The target was a RES domain-containing protein from Bacteroidota, possibly a single domain of the full protein.

Target sequence: MLVYRVSKTQYANDLNGTGAKLFGGRWNHIDTPCIYTAESRSLAVLEYSVNVNIEFIPRALSICIFEIDEKSVKEIKQKKLPGDWQEIPAPYSTKDFGTKLLLKGTPIIKIPSIVIKDEFNYILNPNYLDKNFKLIEIKDFVYDLRVKNK

Starting binder: SLENLSLSELYKLAKKAYKATKNPKIKKALKEILDGFDIADGASEESKKEVIRRALKLYEKYR

Structure prediction before any mutation:
């Protein structure tokens, strides 16, 4: 199946999870690399939009398309998530939860989106690149600024 | 102090340090942070602030 990530074009070929390693995310601590993707292009754009202020949107963006092995996906049912999983900013509990799964060697984690609850994000473990998922395409993406200033 | 600055203020200081540094390792580290700042990683504002504060402290120490 295909999953999608919006990325600064300069880092679109970085498959080491460097951004998540440097800054952390909802489901990973700083120093734990991973790759955040969404089930659709529109969800990937929306996830990007909620996390990036308009003044910081770079001139050159790409949509990265990954093919993932569905048999390697660990789906986390909402009842098994930390009770505070939807808090903003991201709580320590979700960072710890996702980090533990990554460190245990989980190839791909399917998590509900906090932005669109009936849609899903897929966290890719870089240790499983070219085993359980691969980057198949990078396309130029022009961000529509009307998304943020309405 | 760096602890009291907004994310925007810290980002501006990081850009200034990037242009000013004579240390190639500091320049590379600051460039990676500044270029990666707008990655859709779900990073919190506090996590971004802490990463920038750490880099600015290294800049002040090793310029």
């Amino acid at each position: 199946m295909l999953v999608y990530r919006v990325s600064k074009t300069q880092y679109a070929n970085d498959l080491n999870g460097t951004g998540a390693k440097l800054f952390g995310g909802r489901w990973n601590h700083i120093d734990t690399p991973c790759i955040y993707t969404a089930e659709s292009r529109s969800l990937a754009v929306l996830e990007y939009s909620v996390n990036v202020n308009i003044e910081f949107i770079p001139r050159a963006l790409s949509i990265c398309i990954f093919e993932i092995d569905e048999k390697s996906v660990k789906e986390i049912k909402q009842k098994k998530l930390p009770g505070d999983w939807q808090e903003i900013p991201a709580p320590y509990s979700t960072k710890d939860f996702g980090t533990k799964l990554l460190l245990k060697g989980t190839p791909i984690i399917k998590i509900p989106s906090i932005v669109i609850k009936d849609e899903f994000n897929y966290i890719l473990n870089p240790n499983y690149l070219d085993k359980n998922f691969k980057l198949i395409e990078i396309k130029d993406f022009v961000y529509d600024l009307r998304v943020k200033n309405k | 102090s760096l602890e009291n600055l907004s994310l925007s203020e810290l980002y501006k200081l990081a850009k200034k340090a990037y242009k000013a540094t004579k240390n190639p390792k500091i320049k590379k580290a600051l460039k990676e942070i500044l270029d990666g700042f707008d990655i859709a990683d779900g990073a919190s504002e506090e996590s971004k602030k802490e990463v920038i504060r750490r880099a600015l402290k290294l800049y002040e120490k090793y310029r």

Every structure and binding effect described here was predicted from modelled interfaces, and none was measured.

The starting design, a 63-residue minibinder, met the target mainly through its second helix, the following loop and its third helix. Binder residues Ile33, Ala43, Lys48 and Val51 gathered around target Phe23, while binder Tyr11 and Phe37 rested against target Phe56. Binder Ile39 lay against target Tyr11 and Gly19, and binder Ala40 against target Tyr48. In the loop, Asp41 formed a salt bridge with target Arg5 and contacted target Gly19 and Ala20. Lys48 also hydrogen-bonded to the backbone of target Asn51.

Each variant was built on the incumbent, the best design up to that point, and compared with it. Mutated positions always belong to the binder.

## Variant 1: position 33

With glutamine in place of Ile33, the variant was predicted to bind about as strongly as the incumbent. Isoleucine had leaned from the second helix onto target Phe23, whereas glutamine only grazed the ring. That hydrophobic contact apparently contributed little, and the starting design stayed.

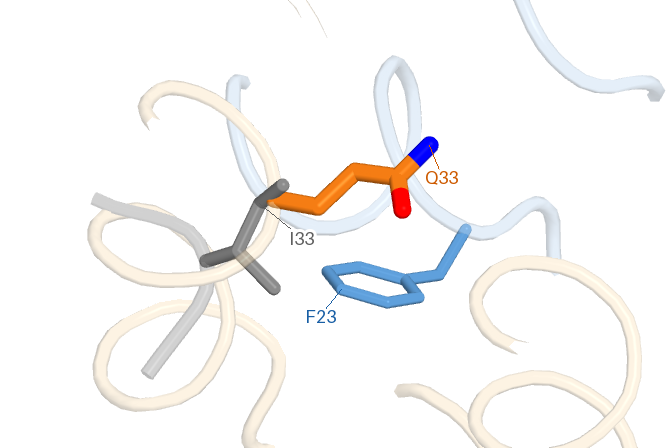
Glutamine in place of Ile33 beside target Phe23, with the old side chain gray, the new one orange and target residues blue. These views use one predicted model apiece and draw its polar contacts as dashes; the text counts only contacts that most of the models share.

## Variant 2: positions 11, 31, 32 and 41

This variant carried alanine in place of Tyr11, serine in place of Lys31, alanine in place of Glu32 and proline in place of Asp41. Its predicted affinity decreased. Tyr11 had contacted target Phe56 and Asp41 had paired with target Arg5, while the other two residues had hardly engaged the target. The variant could not be placed reliably, so its contacts were unknown and no single mutation could be blamed. It was dropped.

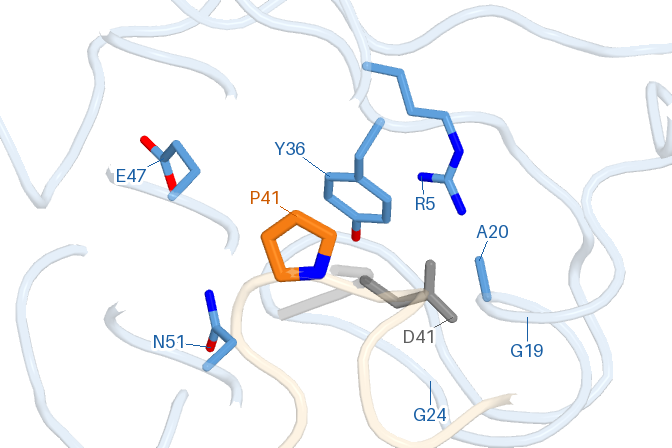
Proline in place of Asp41, with target Arg5, Gly19, Ala20, Gly24, Tyr36, Glu47 and Asn51.

## Variant 3: position 35

Glutamate in place of Asp35 appeared to have no effect on modelled binding. Both acidic side chains only brushed target Tyr11 from the second helix. Nearby, binder Phe37 and Ala40 gained contact with target Phe23, while the loop lost contacts with target Tyr48, Gly19 and Ala20. These shifts may have cancelled, and Asp35 was retained.

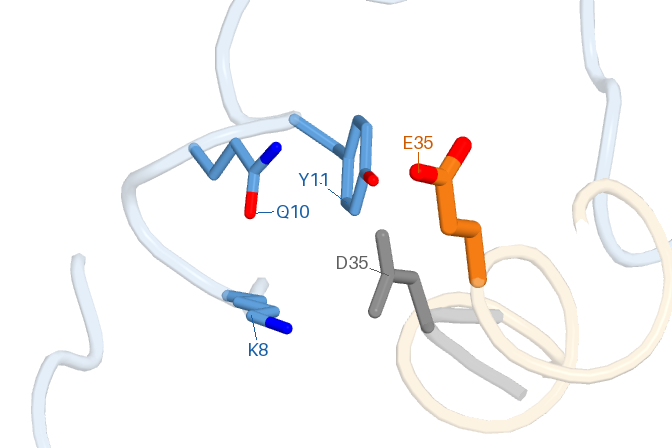
Glutamate in place of Asp35, near target Lys8, Gln10 and Tyr11.

## Variant 4: position 33

Introducing valine in place of Ile33 gave no shift in predicted binding. One carbon shorter, valine scarcely reached target Phe23. As with glutamine, loosening this contact seemed to cost little, and the incumbent stood.

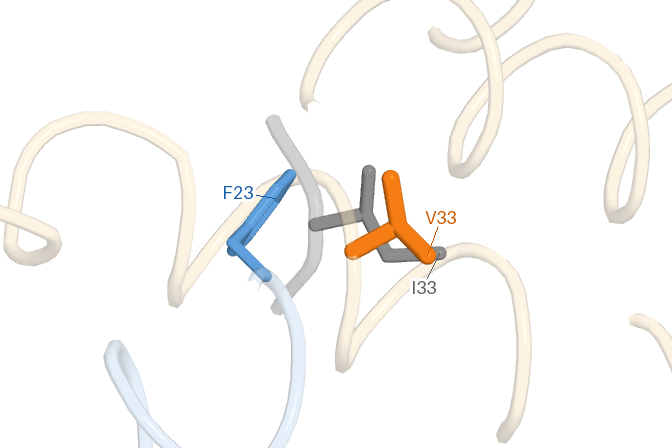
Valine in place of Ile33, beside target Phe23.

## Variant 5: position 20

For asparagine in place of Ala20, the computed binding outlook was neutral. Neither side chain made lasting contact with the target from this spot in the first helix, so the new amide presumably had no partner there. The mutation was not kept.

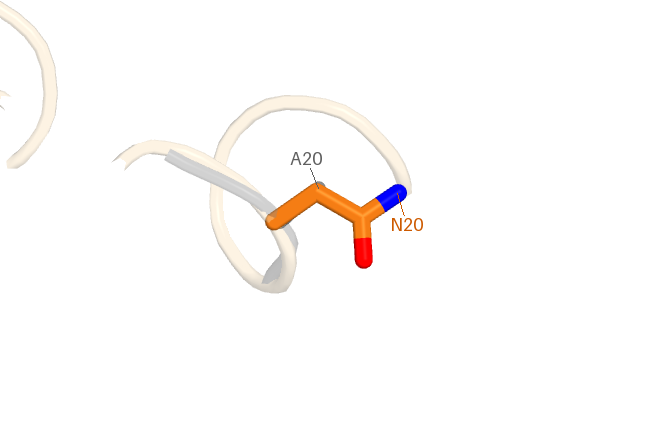
Asparagine in place of Ala20, with the old binder laid onto the new pose and no target residue close enough to draw.

## Variant 6: position 42

With histidine in place of Gly42, the variant was predicted to bind more strongly than the incumbent. The loop glycine had only skimmed target Gly24, Gly25, Arg26 and Asn51, while histidine settled against Tyr36 on a target strand. Its ring plausibly supplied aromatic packing where there had been no side chain.

The neighbours shifted too. Binder Phe37 and Ala40 met target Phe23, and Asp41 left target Gly19 and Ala20 to replace Ala40 against target Tyr48. Similar shifts had brought no benefit in variant 3, which pointed to the histidine ring itself. This became the incumbent.

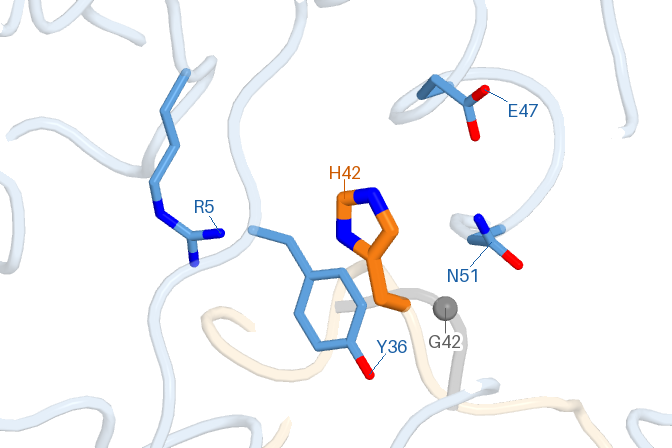
Histidine in place of Gly42, with target Arg5, Tyr36, Glu47 and Asn51.

## Variant 7: position 48

With methionine in place of Lys48, predicted affinity decreased. Lysine had reached from the third helix to hydrogen-bond with the backbone of target Asn51. Methionine lay against target Phe23 but had no side-chain donor, and the hydrophobic contact seemingly failed to repay the lost bond. Lys48 stayed.

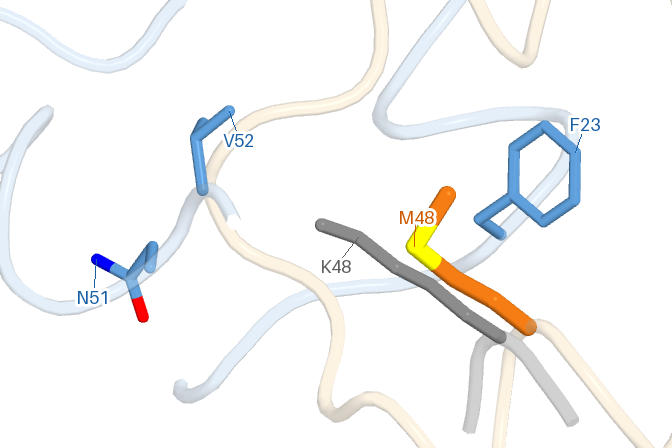
Methionine in place of Lys48, with target Phe23, Asn51 and Val52.

## Variant 8: position 39

Methionine in place of Ile39 appeared to improve modelled binding greatly. At the end of the second helix, isoleucine had contacted target Tyr11 and Gly19. Methionine kept Tyr11 and exchanged Gly19 for target Asp14 and Thr18. Its longer, unbranched side chain probably followed this surface better than the stiffer isoleucine could. The new incumbent carried both His42 and Met39.

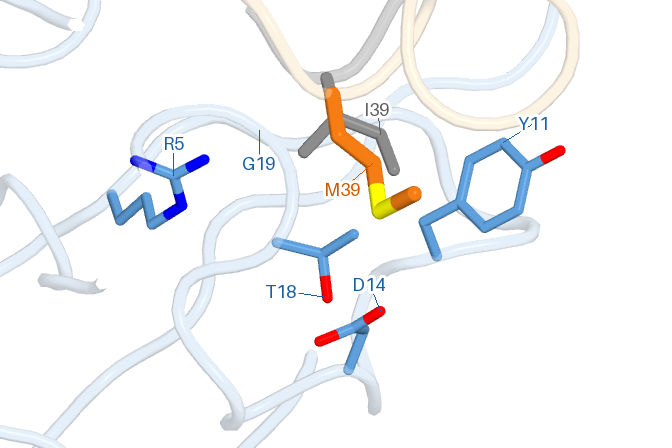
Methionine in place of Ile39, with target Arg5, Tyr11, Asp14, Thr18 and Gly19.

## Variant 9: positions 7, 11, 39 and 43

Introducing glutamate in place of Leu7, glutamate in place of Tyr11, histidine in place of Met39 and glutamine in place of Ala43 gave a large decline in predicted binding. Leu7 and Tyr11 had both covered target Phe56, which the glutamates hardly reached. His39 kept methionine's partners and added a hydrogen bond to target Asp14, and Gln43 extended beyond target Phe23 to Gly19 and Ala20.

Despite some further new contacts, binder Asp41 lost its salt bridge, and hydrogen bonds from binder Glu45 to target Asn53 and from binder Ser47 to the target Phe23 backbone disappeared. Putting charges beside Phe56 may have hurt, but no mutation was isolated. None was kept.

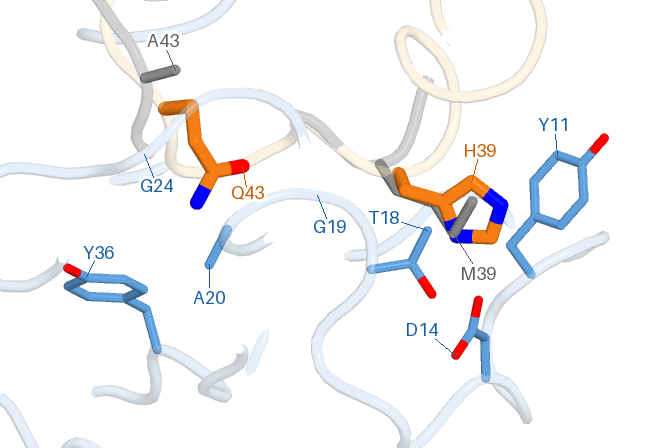
Histidine in place of Met39 and glutamine in place of Ala43, with target Tyr11, Asp14, Thr18, Gly19, Ala20, Gly24 and Tyr36.

## Variant 10: positions 32, 37, 38 and 41

For leucine in place of Glu32, proline in place of Phe37, methionine in place of Asp38 and glutamine in place of Asp41, the computed binding outlook was strongly negative. Position 32 remained marginal. Phe37 had spanned target Phe23 and Phe56, but proline reached only Phe23 and may have distorted the second helix.

Met38 contacted target Lys8, Phe56 and Pro58, and Gln41 hydrogen-bonded to target Val6 and Asn51, but the aspartates' salt bridges to target Lys8 and Arg5 were gone. The loss could not be divided among these changes, and the incumbent stood.

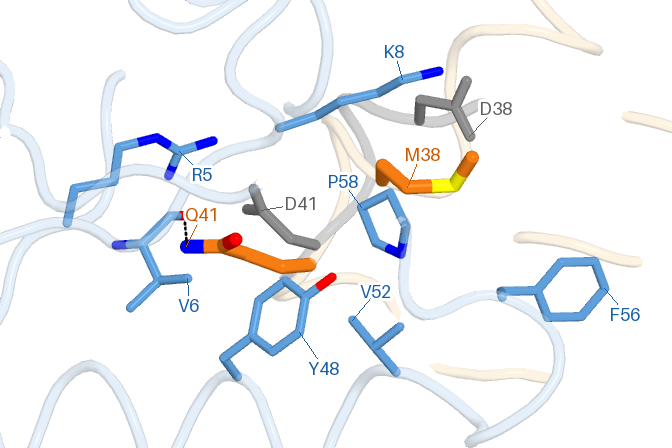
Glutamine in place of Asp41 and methionine in place of Asp38, with target Arg5, Val6, Lys8, Tyr48, Val52, Phe56 and Pro58.

## Variant 11: positions 11, 37, 38 and 40

With glutamine in place of Tyr11, leucine in place of Phe37, serine in place of Asp38 and leucine in place of Ala40, the variant was predicted to bind far less strongly than the incumbent. The original residues had together engaged target Phe56, Phe23, Lys8 and Tyr11. No dependable binding arrangement emerged for the variant, so lost aromatic packing and a crowded loop were only possible explanations. It was discarded.

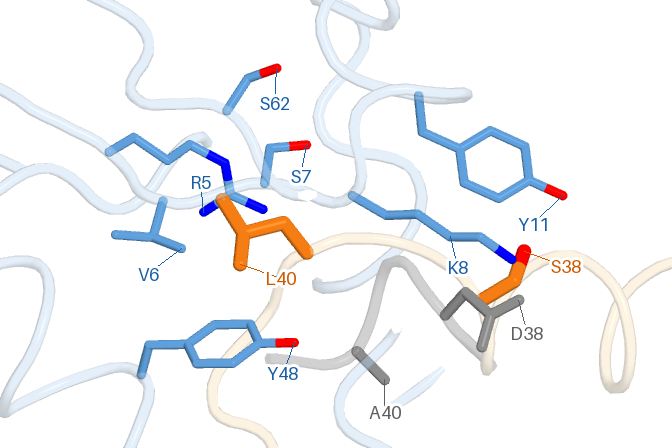
Leucine in place of Ala40 and serine in place of Asp38, laid onto the earlier design's pose, with target Arg5, Val6, Ser7, Lys8, Tyr11, Tyr48 and Ser62.

## Variant 12: position 57

With arginine in place of Lys57, predicted affinity was maintained. The exchange preserved a positive charge in the third helix, and neither residue consistently met the target. A hydrogen bond appeared between binder Ser8 and target Glu55 without evident benefit. Lys57 remained.

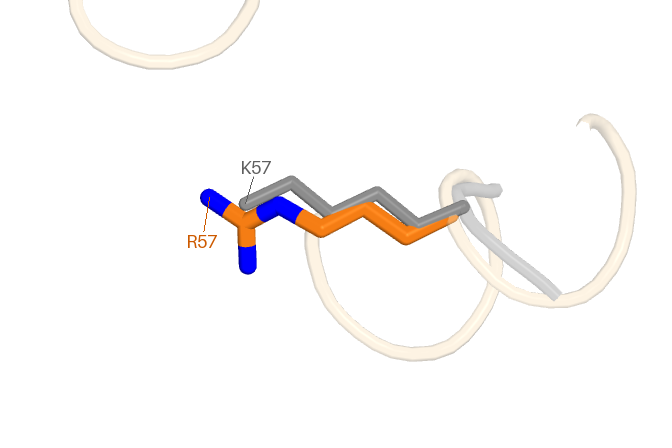
Arginine in place of Lys57, with no target residue close enough to draw.

## Variant 13: position 33

Serine in place of Ile33 appeared to impair modelled binding. Contact with target Phe23 faded, but it had also faded harmlessly with glutamine and valine, so the contacts did not explain the result. Those variants had been built on the starting design, and the setting may have mattered. Serine may also have been too small to support the helix's local packing. Ile33 stayed.

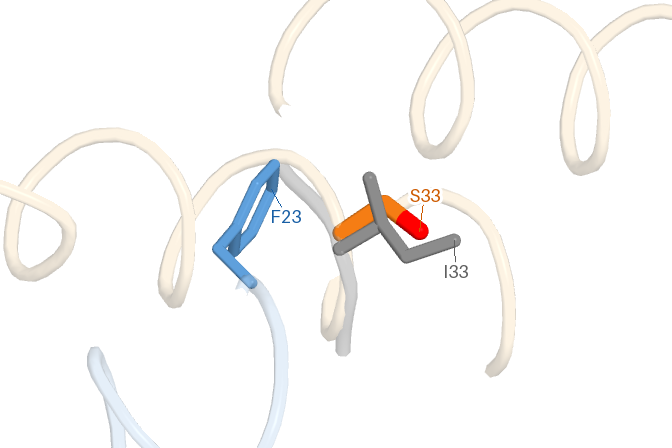
Serine in place of Ile33, beside target Phe23.

## Variant 14: positions 16, 29, 38 and 52

Introducing glutamate in place of Lys16, tyrosine in place of Ala29, phenylalanine in place of Asp38 and leucine in place of Ile52 gave an improvement in predicted binding. Only position 38 held contact with the target, before or after. Phenylalanine surrendered the salt bridge to target Lys8, yet stayed against Lys8 and target Tyr11 and also reached target Phe56.

Elsewhere, binder Ser8 hydrogen-bonded to target Glu55, the Met39 backbone bonded to target Arg5, and Ala40 met target Gly19. An aromatic ring between two target aromatics was a plausible source of the gain, though it was never tested alone. All four mutations passed into the new incumbent.

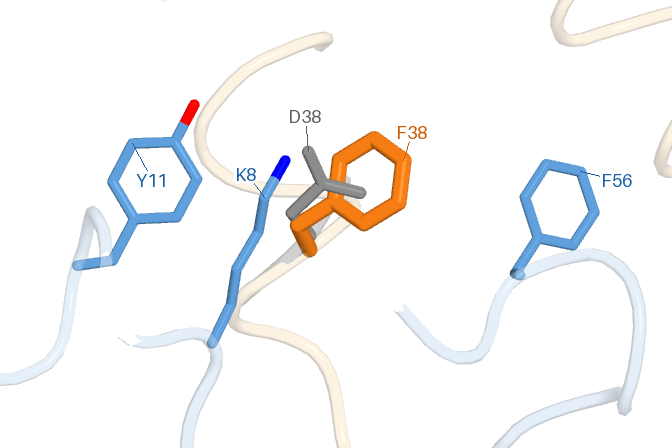
Phenylalanine in place of Asp38, with target Lys8, Tyr11 and Phe56.

## Variant 15: positions 35, 37, 41 and 48

For glycine in place of Asp35, valine in place of Phe37, isoleucine in place of Asp41 and leucine in place of Lys48, the computed binding outlook was strongly negative. Gly35 lost the hydrogen bond that aspartate had by then formed with target Tyr11. Val37 still touched target Phe23 and Phe56, with a smaller side chain.

Ile41 kept target Tyr48 and Leu48 kept target Phe23, but the salt bridge to target Arg5 and the hydrogen bonds to target Asn51 vanished. The combined loss of polar contacts may have been responsible, consistent with the earlier result at Lys48. The variant was dropped.

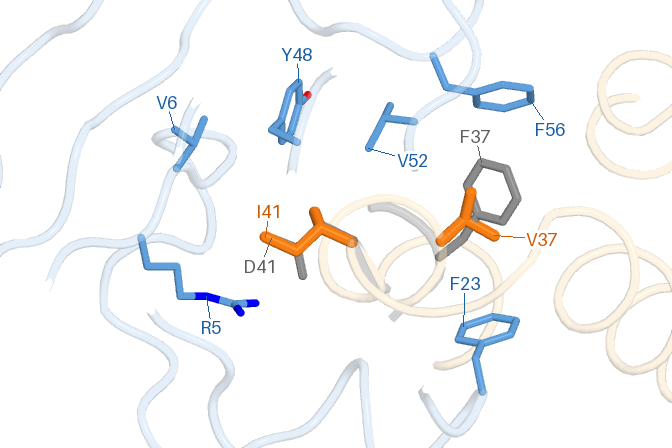
Isoleucine in place of Asp41 and valine in place of Phe37, with target Arg5, Val6, Phe23, Tyr48, Val52 and Phe56.

## Variant 16: position 8

With tyrosine in place of Ser8, the variant was predicted to bind about as strongly as the incumbent. In the first helix, serine's hydrogen bond to target Glu55 gave way to ring contacts with Glu55 and target Phe56. The trade seemed even, and Ser8 was retained.

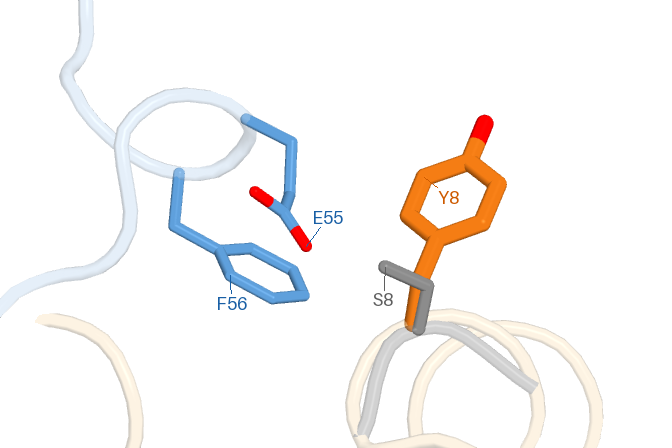
Tyrosine in place of Ser8, with target Glu55 and Phe56.

## Variant 17: position 7

With tyrosine in place of Leu7, predicted affinity decreased. Leucine had rested against target Phe56, and tyrosine touched both Phe56 and target Asn53. The contacts alone did not explain the decline, though the larger, more polar side chain may have fitted less comfortably. Leu7 stayed.

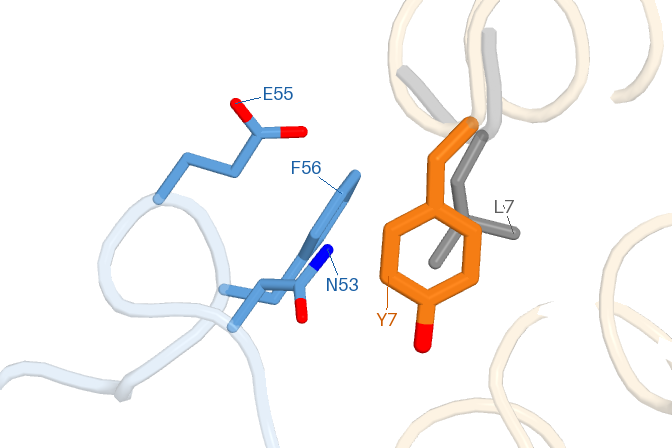
Tyrosine in place of Leu7, with target Asn53, Glu55 and Phe56.

## Variant 18: position 41

Proline in place of Asp41 appeared to leave modelled binding unchanged. The salt bridge to target Arg5 and the backbone hydrogen bond to target Asn51 were lost, but proline nestled against Arg5 and target Tyr48. Binder His42 gained target Gly19, Ala20 and a hydrogen bond to the Gly24 backbone, while binder Ala43 left target Phe23.

These adjustments may have compensated. The salt bridge was dispensable here, which cautioned against blaming it alone in the earlier combined variants. The incumbent kept Asp41.

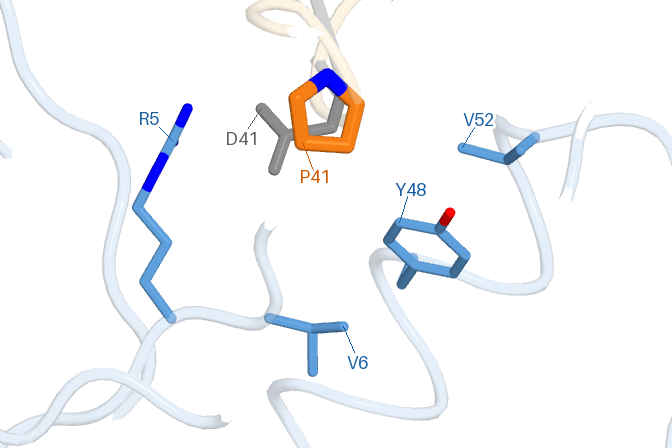
Proline in place of Asp41, with target Arg5, Val6, Tyr48 and Val52.

## Variant 19: position 40

Introducing tyrosine in place of Ala40 gave a large decline in predicted binding. Alanine had tucked against target Gly19 and Phe23. Tyrosine instead lay against target Tyr48 and Val52, its backbone hydrogen-bonding to target Arg5. Binder Met39 lost target Asp14, and Asp41 lost its bond to target Asn51. The bulky ring probably displaced the loop, and the mutation was rejected.

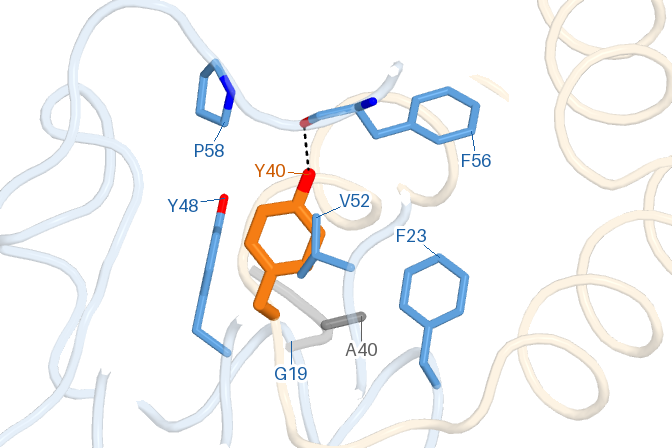
Tyrosine in place of Ala40, with target Gly19, Phe23, Tyr48, Val52, Phe56 and Pro58.

## The final design and the target's preferences

The best design overall was variant 14, carrying Glu16, Tyr29, Phe38, Met39, His42 and Leu52. It was predicted to bind far better than the start, with a confidently modelled interface.

Final binder: SLENLSLSELYKLAKEAYKATKNPKIKKYLKEILDGFFMADHASEESKKEVLRRALKLYEKYR

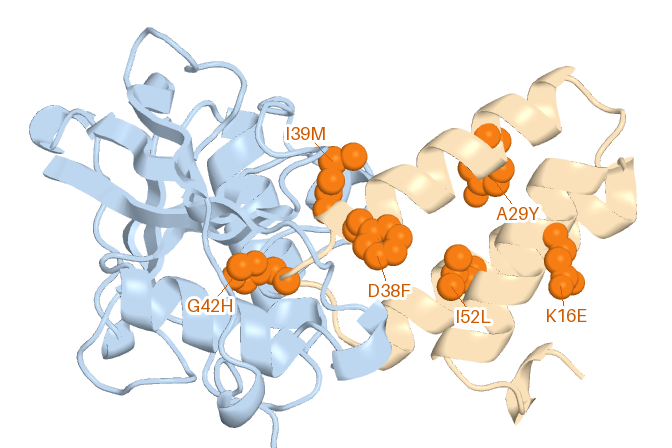
The final complex, with the target pale blue, the binder pale orange and the side chains that differ from the start as orange spheres.

The predictions favored an interface centred on binder positions 37 to 43. The clearest gains came from flexible methionine at 39, against target Tyr11, Asp14 and Thr18, and from a histidine ring at 42, against target Tyr36. Position 40 appeared to need a small side chain, while 41 accepted either aspartate or proline beside target Arg5 and Tyr48.

Around this centre, the favored design covered target Phe56 with Leu7, Tyr11, Phe37 and Phe38, and target Phe23 with Phe37, Ala40, Ala43, Lys48 and Val51. Support for the binder's aromatics at 11, 37 and 38 came only from combined mutations. Lysine was preferred at 48, probably as a donor to the target Asn51 backbone, while the substitutions tried singly at 8, 20, 35 and 57 made little difference.

The predictions argued against bulk at 40, tyrosine at 7, serine at 33, a purely hydrophobic side chain at 48, and combinations that stripped hydrophobic cover from target Phe56.